Designing a minibinder against a tail fiber assembly protein

The target was a tail fiber assembly protein from Enterobacterales, and the sequence used may represent just one of its domains.

Target sequence: MNYIYSAKNNAFYPIELKFEYENSKSWPDDGVAVSDSIFNEFSGQNSTGKIRASDSEGVPIWREQPPLTPDELIMGAENKRKYLIIEANDVINKNNWPSKLILKRLLEVEKISFNEWLDYIDALNAIDTSTAPNITWPIVPA

Starting design, an 81-residue helical minibinder: DELAQIRREIKMLKKMDPKEKREFLRLVKRFFRKAGGKDEDDDEEEFFDEFLALMFYNPAAAIQLLNDAIIRLLLARKRRR

In silico complex, binder last:
């Protein structure tokens, strides 16, 4: 057997990497040895949308997931929007575009980029998240 | 070093707010860049698109996807000579 499975971590660990994991203090204490056929079946995505879980013996199984509720879809969309706005504001601030504009140091190429990122934020704020998952997310500027 | 941090933080993925998720994704990207080489191919980009999408709607699936990708990356790295 070439792998152990940790139900606690929902993760496979190759035995050939055991020394590397032990050196980083990350080898699991709940590992169950599994066959290569179990590893091949349960590592990766299930094409039917099931999620990996474990049985009472700690062996991987596929389990049905209930579909997301409308509220969960809306909350996910709201969180993604906030994530993208935070990322956009970091780009703007790391480039010092607002300060450069105030001090009349903003180059024409920088003004174009600044406007593109502001348009991106405006598009994000205009998203109606109640239509999740049917949202067309704006394309991130270059 | 990044692997150990990823293993610790991934357990909290469901409870991370968007800023924390962003920092976690940066950590994961840094690990993949170091373990997989500097100029990764389109497969890595497709993984991060899928992982990003799952982080907000299905943290359990995101955890599974990331754990499986890490193992395959480390095995590929070790078996390259």
């Amino acid at each position: 057997m070439n792998y152990i499975y940790s139900a606690k971590n929902n993760a496979f660990y190759p035995i050939e990497l055991k020394f590397e994991y032990e050196n980083s203090k990350s080898w699991p204490d709940d590992g169950v040895a599994v066959s290569d056929s179990i590893f091949n079946e349960f590592s990766g995505q299930n094409s039917t949308g099931k999620i990996r879980a474990s049985d009472s013996e700690g062996v991987p199984i596929w389990r049905e997931q209930p579909p997301l509720t409308p509220d969960e879809l809306i909350m996910g969309a709201e969180n993604k929007r906030k994530y993208l706005i935070i990322e956009a504001n970091d780009v703007i601030n790391k480039n010092n575009w607002p300060s450069k504009l105030i001090l009349k140091r903003l180059l024409e190429v920088e003004k174009i980029s600044f406007n593109e990122w502001l348009d991106y934020i405006d598009a994000l704020n205009a998203i109606d998240t109640s239509t999740a998952p049917n949202i067309t997310w704006p394309i991130v500027p270059a | 070093d990044e692997l150990a941090q990823i293993r610790r933080e991934i357990k909290m993925l469901k409870k991370m707010d968007p800023k924390e998720k962003r920092e976690f994704l940066r950590l994961v990207k840094r690990f993949f860049r170091k373990a997989g080489g500097k100029d990764e191919d389109d497969d890595e980009e497709e993984f991060f698109d899928e992982f990003l999408a799952l982080m907000f709607y299905n943290p359990a699936a995101a955890i599974q996807l990331l754990n499986d990708a890490i193992i395959r990356l480390l095995l590929a790295r070790k078996r390259r000579r």

The site had two neighboring parts. The binder's second and third helices lay against a target helix bearing Lys80, Tyr83 and Asp90, while its fourth helix crossed a surface of strands and loops that included target Pro14, Leu17 and Arg52. Nothing was tested in the laboratory: all structures and effects on binding were computed. Each mutant was compared with the working design, the best one found up to that point.

The first mutant was Tyr57Thr, in the binder's third helix, where the tyrosine rested against target Leu68, Leu73 and Gly76. Predicted binding was unchanged, and the mutation was not kept. Threonine only grazed Leu68, while binder Lys11 gained a hydrogen bond to target Asn9. The ring's packing apparently contributed little, or its loss was offset.

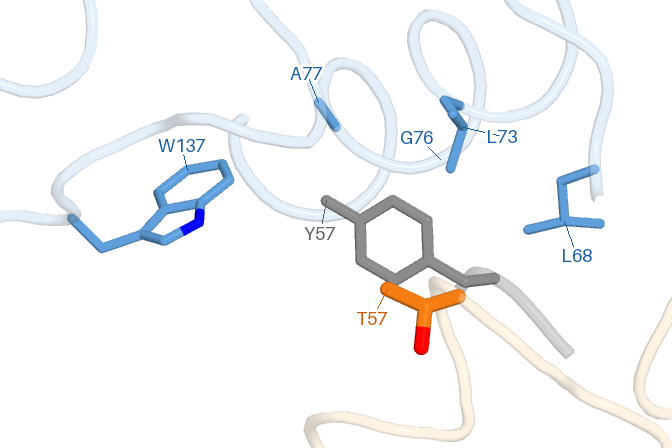
Tyr57Thr near target Leu68, Leu73 and Gly76, with the old side chain in gray, the new one in orange and target residues in blue. In every panel, a dashed line is a polar contact in that particular model; the text counts only contacts that most of the models share.

Leu74Val shortened a fourth-helix side chain that touched target Tyr21. The mutant came out level in the prediction, so leucine stayed. Valine leaned on target Leu17 instead, perhaps trading one hydrophobic contact for a comparable one.

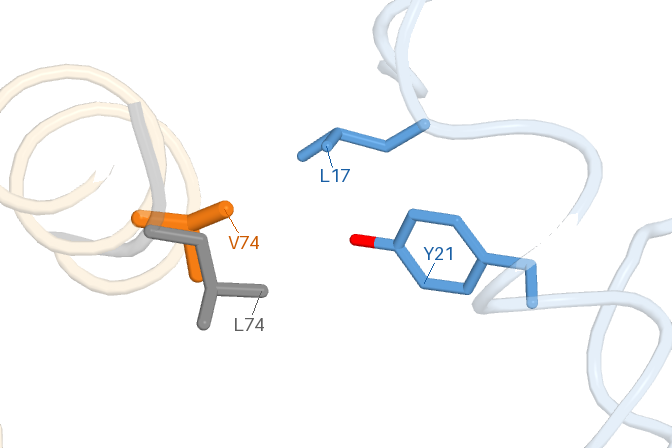
Leu74Val with target Leu17 and Tyr21.

Phe56Gly removed a third-helix ring that lay against target Asn79, Lys80 and Tyr83. Predicted affinity decreased sharply, and the mutation was discarded. Glycine hardly reached Asn79, and although binder Ile71 gained target Phe39, binder Pro18 lost target Asn79 and Tyr83, and binder Arg22 lost target Glu87. The ring probably helped seat this whole patch, and glycine's flexibility may also have weakened the helix.

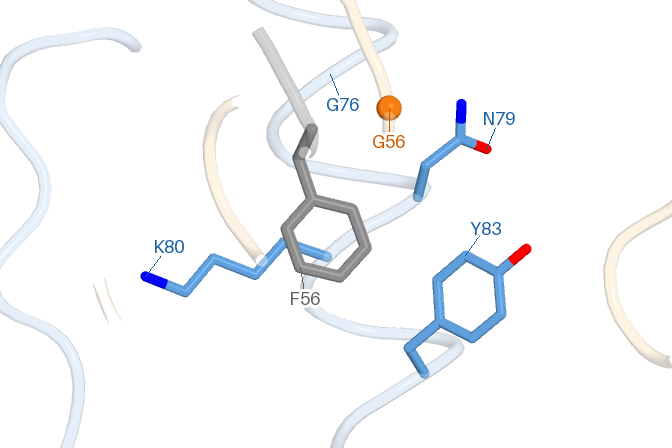
Phe56Gly with target Asn79, Lys80 and Tyr83.

Next came Lys19Ile + Ala60Gln. Lys19, in the second helix, just brushed target Ile86, and Ala60, in the fourth, sat against target Ile51. The pair left predicted affinity about where it was and was set aside. Each new residue kept its predecessor's contact, and binder Tyr57 picked up target Ala77. Neither replacement seemed to find much more to hold.

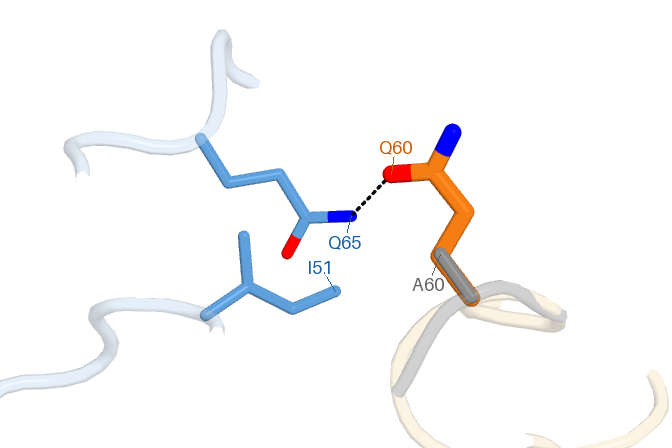
Ala60Gln with target Ile51 and Gln65.

Arg22Glu + Leu75Gly altered both parts of the interface. Arg22, in the second helix, lay along target Tyr83, Ile86 and Glu87 and formed a salt bridge with Asp90, while Leu75, in the fourth, covered target Pro14, Glu16 and Leu17. This mutant was expected to be a weaker binder and was dropped. Glu22 put a negative charge beside the acidic Glu87 and Asp90, Gly75 gave up nearly all its packing, and binder Leu3 and Asn67 lost contacts too. Charge repulsion and lost hydrophobic contact were both plausible causes, and the pair could not separate them.

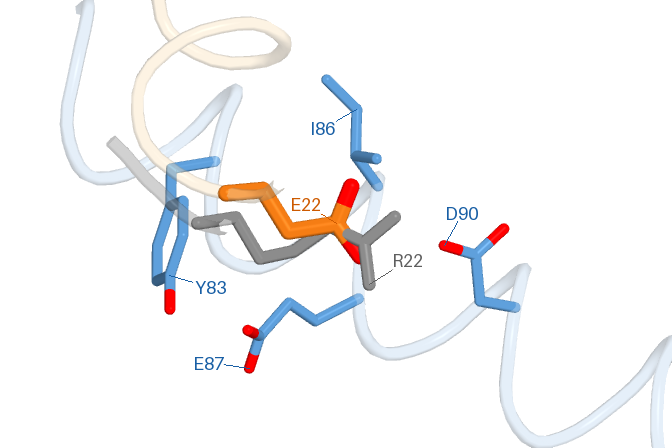
Arg22Glu with target Tyr83, Ile86, Glu87 and Asp90.

Lys11Arg exchanged positive side chains in the first helix, where lysine only skimmed target Asn9. The prediction showed no real difference, and lysine was retained. Arginine sat near the like charge of target Lys8, and binder Ile71 gained target Tyr3 and Phe39. These small shifts may have cancelled or simply mattered little.

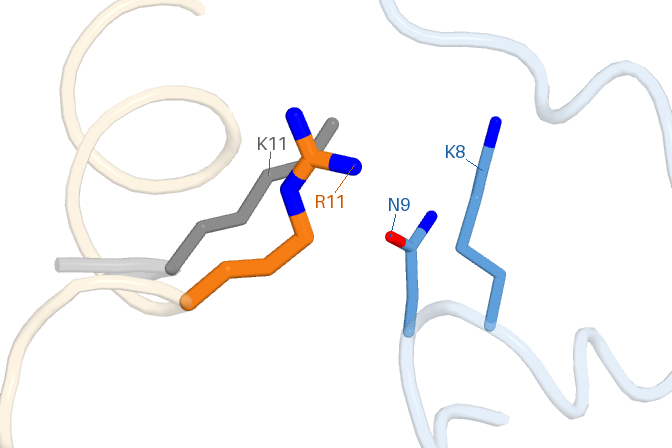
Lys11Arg with target Lys8 and Asn9.

Ile71Leu reshaped a fourth-helix side chain nestled against target Phe12 and Pro14. Predicted affinity held steady, so the working design stood. Leucine kept Pro14 and swapped Phe12 for Phe39, while binder Asp68 slipped away from target Ser43. This hydrophobic patch seemed to accept either isomer.

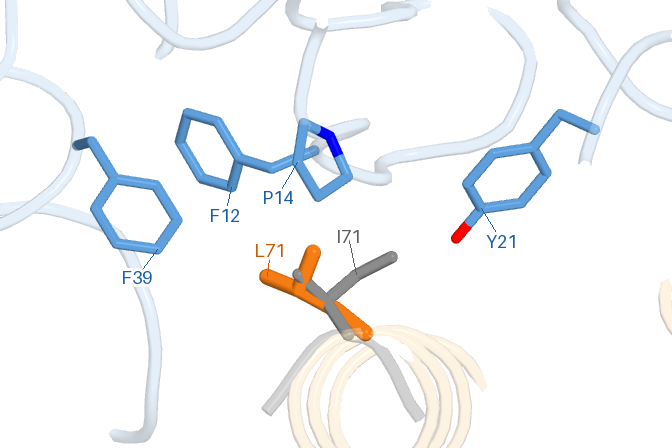
Ile71Leu with target Phe12, Pro14 and Phe39.

Glu40Leu + Asn58Arg changed two loop residues. Glu40 had no lasting contact with the target, and Asn58, between the third and fourth helices, was hydrogen-bonded to target Gln65. Predicted affinity increased greatly, and this mutant became the working design. Leu40 still made no steady contact, but Arg58 stretched along target Gln65 and Leu68 and hydrogen-bonded to the backbone of Pro66. Binder Lys21, Tyr57 and Leu65 gained contacts with target Tyr83, Ala77 and Gly44, respectively, while binder Leu3, Gln64 and Asn67 lost some. Arginine's long stem and hydrogen-bonding tip offered the likelier explanation, though an indirect effect of Leu40 could not be excluded.

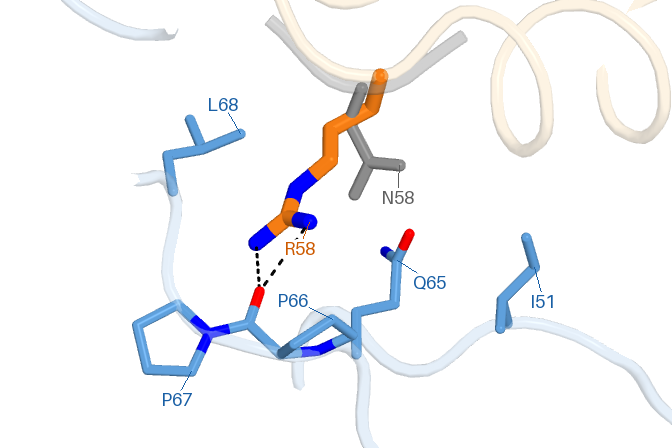
Asn58Arg with target Gln65, Pro66 and Leu68.

Phe56Tyr added a hydroxyl to the ring that now contacted target Gly76, Asn79, Lys80 and Tyr83. The mutant came out behind in the prediction, and phenylalanine stayed. Tyrosine held Asn79 and Tyr83 but lost Gly76 and Lys80, and binder Lys21 came off Tyr83. Taken with the glycine result, this suggested a close-fitting spot that needed a ring but accommodated an extra polar group poorly.

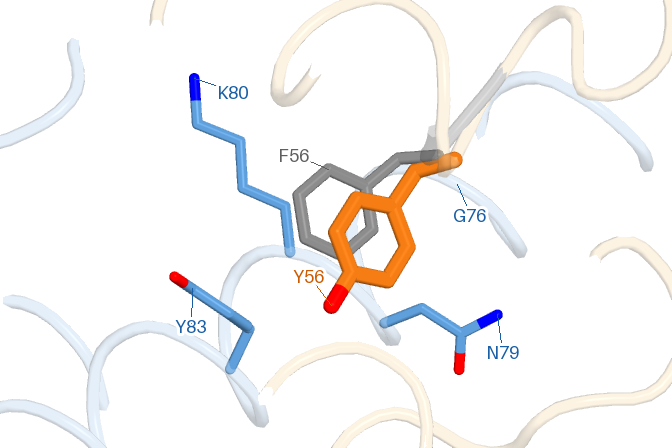
Phe56Tyr with target Gly76, Asn79, Lys80 and Tyr83.

In Pro18Val + Leu65Ala, the second-helix proline had touched target Asn79, Lys82 and Tyr83, and the fourth-helix leucine had touched target Gly44 and Gln45. Predicted binding was reduced, and neither mutation was adopted. Valine kept the same neighbors, alanine reached only Gln45, and binder Lys21 again lost Tyr83. The cost could have come from the smaller side chain at 65, the loss of proline's rigidity at 18, or both.

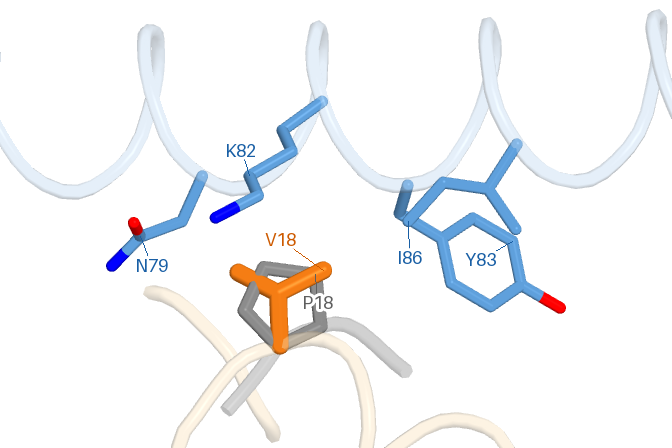
Pro18Val with target Asn79, Lys82 and Tyr83.

Ala53Glu placed an acid in the third helix, where alanine had no steady target contact. The mutant was expected to be a stronger binder and took over as the working design. Glu53 formed a salt bridge with target Lys80, while binder Tyr57 lost its hydrogen bond to the backbone of target Ala77. The gain probably came from reaching an opposite charge that alanine could not use.

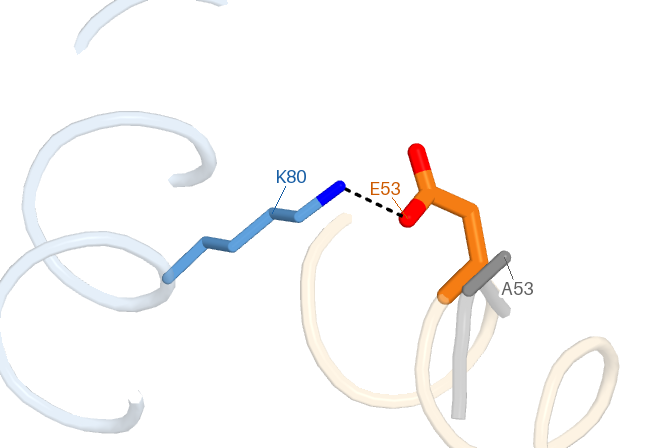
Ala53Glu with target Lys80.

Lys78Arg replaced a fourth-helix lysine that lay on target Glu16 and Leu17 and paired with Glu20. With predicted binding essentially unchanged, the mutation was left out. Arginine paired with Glu16 instead and lost Leu17, and binder Arg22 lost target Ile86. One salt bridge apparently served about as well as the other.

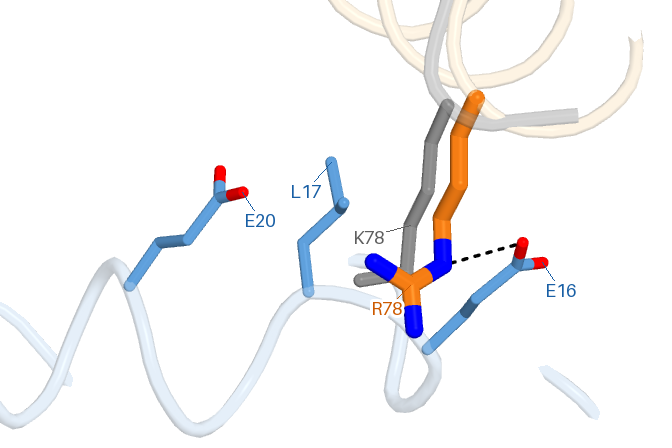
Lys78Arg with target Glu16, Leu17 and Glu20.

Ile63Arg + Arg72Lys fell within the fourth helix. Ile63 had no steady target contact, whereas Arg72 rested on target Phe39 and hydrogen-bonded to Ser43. The mutant came out neither ahead nor behind in the prediction and was not carried forward. Arg63 found no partner, and Lys72 kept Phe39 without the hydrogen bond, suggesting that this bond was dispensable.

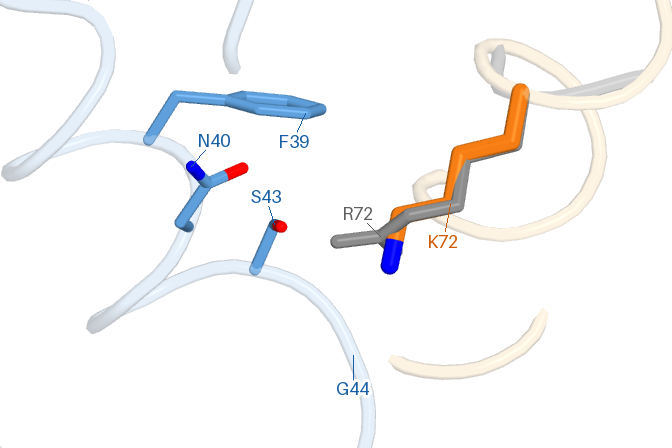
Arg72Lys with target Phe39 and Ser43.

Arg79Ser, near the end of the fourth helix, replaced a residue that formed a salt bridge with target Glu16. Predicted affinity barely moved, and arginine remained. Serine made no steady contact, and the bridge from binder Lys78 to target Glu20 also disappeared. These ion pairs may have been worth little because water competes well for charges at an interface's edge.

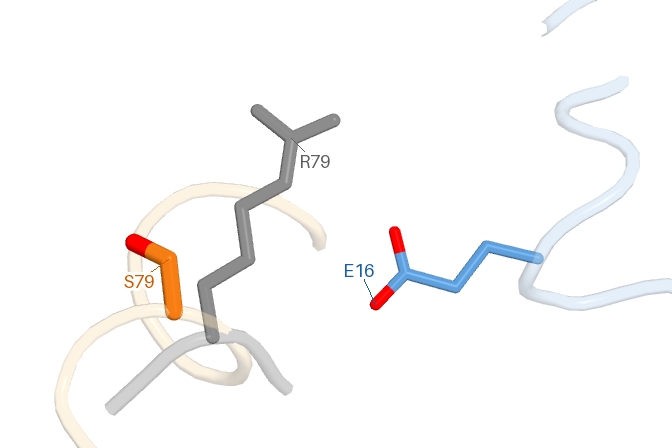
Arg79Ser with target Glu16.

Glu53Ala + Arg58Asn restored two starting residues while keeping Leu40. Glu53 had been paired with target Lys80, and Arg58 had engaged target Gln65, Pro66 and Leu68. The mutant fell far behind in the prediction and was rejected. Ala53 lost the salt bridge, and Asn58 returned to hydrogen-bonding with Gln65. Binder Glu50 and Leu65 left target Gln45, while binder Glu50 and Leu54 met target Asn46. Leu40 evidently could not sustain the gains alone, and since Glu53 had brought a more moderate benefit, the large drop suggested that Arg58 mattered too.

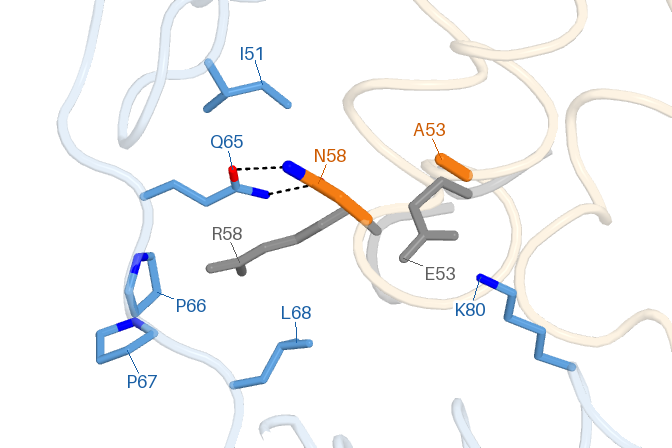
Arg58Asn and Glu53Ala with target Gln65, Pro66, Leu68 and Lys80.

Leu52Gly + Arg72Glu removed a third-helix side chain that touched target Tyr83 and reversed the charge of the residue contacting target Phe39 and Ser43. Predicted affinity decreased, so both mutations were discarded. Neither new residue held a steady contact; binder Phe56 gained target Gly76, and binder Glu50 lost its packing against target Gln45. Lysine had been tolerated at 72, so a long, positive side chain may suit that position, but glycine at 52 could equally have caused the loss.

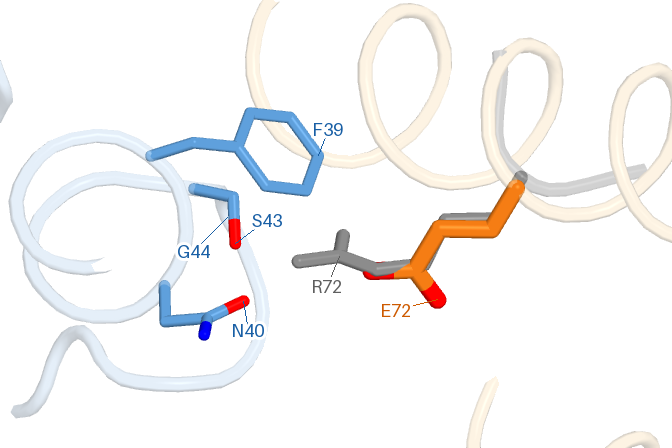
Arg72Glu with target Phe39 and Ser43.

Leu54Gln made a third-helix position polar, where leucine scarcely met target Gln45. Predicted binding stayed much the same, and the mutation was not kept. Glutamine made no steady contact, so there was probably little to lose here.

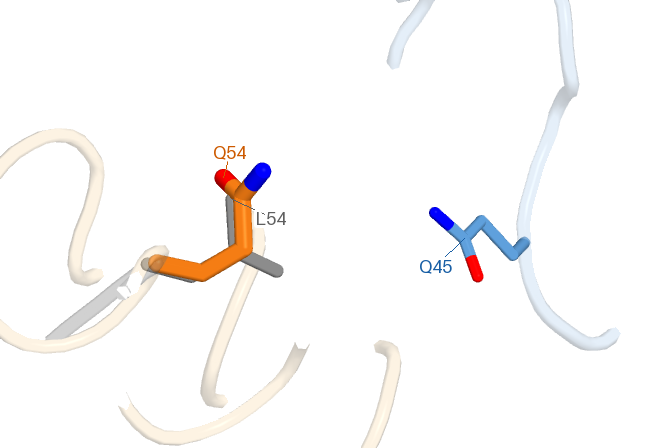
Leu54Gln with target Gln45.

The best design overall was therefore Glu40Leu + Ala53Glu + Asn58Arg. It came out far ahead of the starting design in the prediction, with a confidently modelled interface.

Final sequence: DELAQIRREIKMLKKMDPKEKREFLRLVKRFFRKAGGKDLDDDEEEFFDEFLELMFYRPAAAIQLLNDAIIRLLLARKRRR

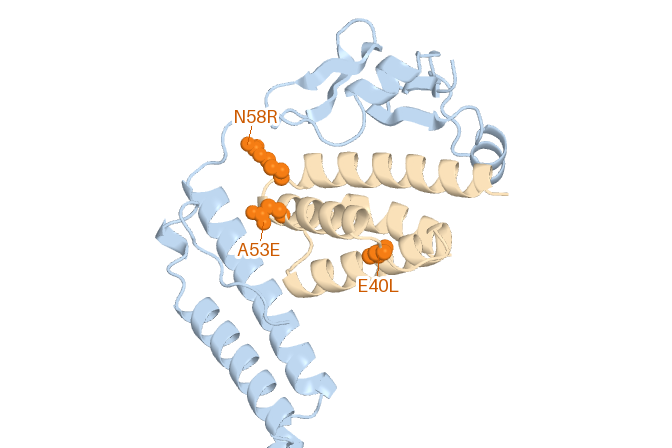
The final complex, with the target in pale blue, the binder in pale orange and the side chains that differ from the start as orange spheres.

For this target, the predictions favored a binder built around the helix bearing target Lys80 and Tyr83. The clearest preferences were phenylalanine at binder position 56, where both glycine and tyrosine lowered predicted affinity, and glutamate at 53 to pair with target Lys80. Arginine at 58, lying along the target's Gln65 to Leu68 loop, was also favored, though it was never tested alone.

Paired mutations gave more tentative support for keeping binder Pro18 and Leu52 against target Tyr83, Arg22 beside target Asp90, Leu65 by target Gly44, a long basic residue at 72 over target Phe39, and Leu75 on target Pro14 and Leu17. Binder positions 71 and 74 accepted similar hydrophobic residues, and the substitutions tried at 11, 54, 57, 78 and 79 made little predicted difference. The predictions argued against putting glycine in place of well-packed helical side chains and, less firmly, against an acid facing target Glu87 and Asp90.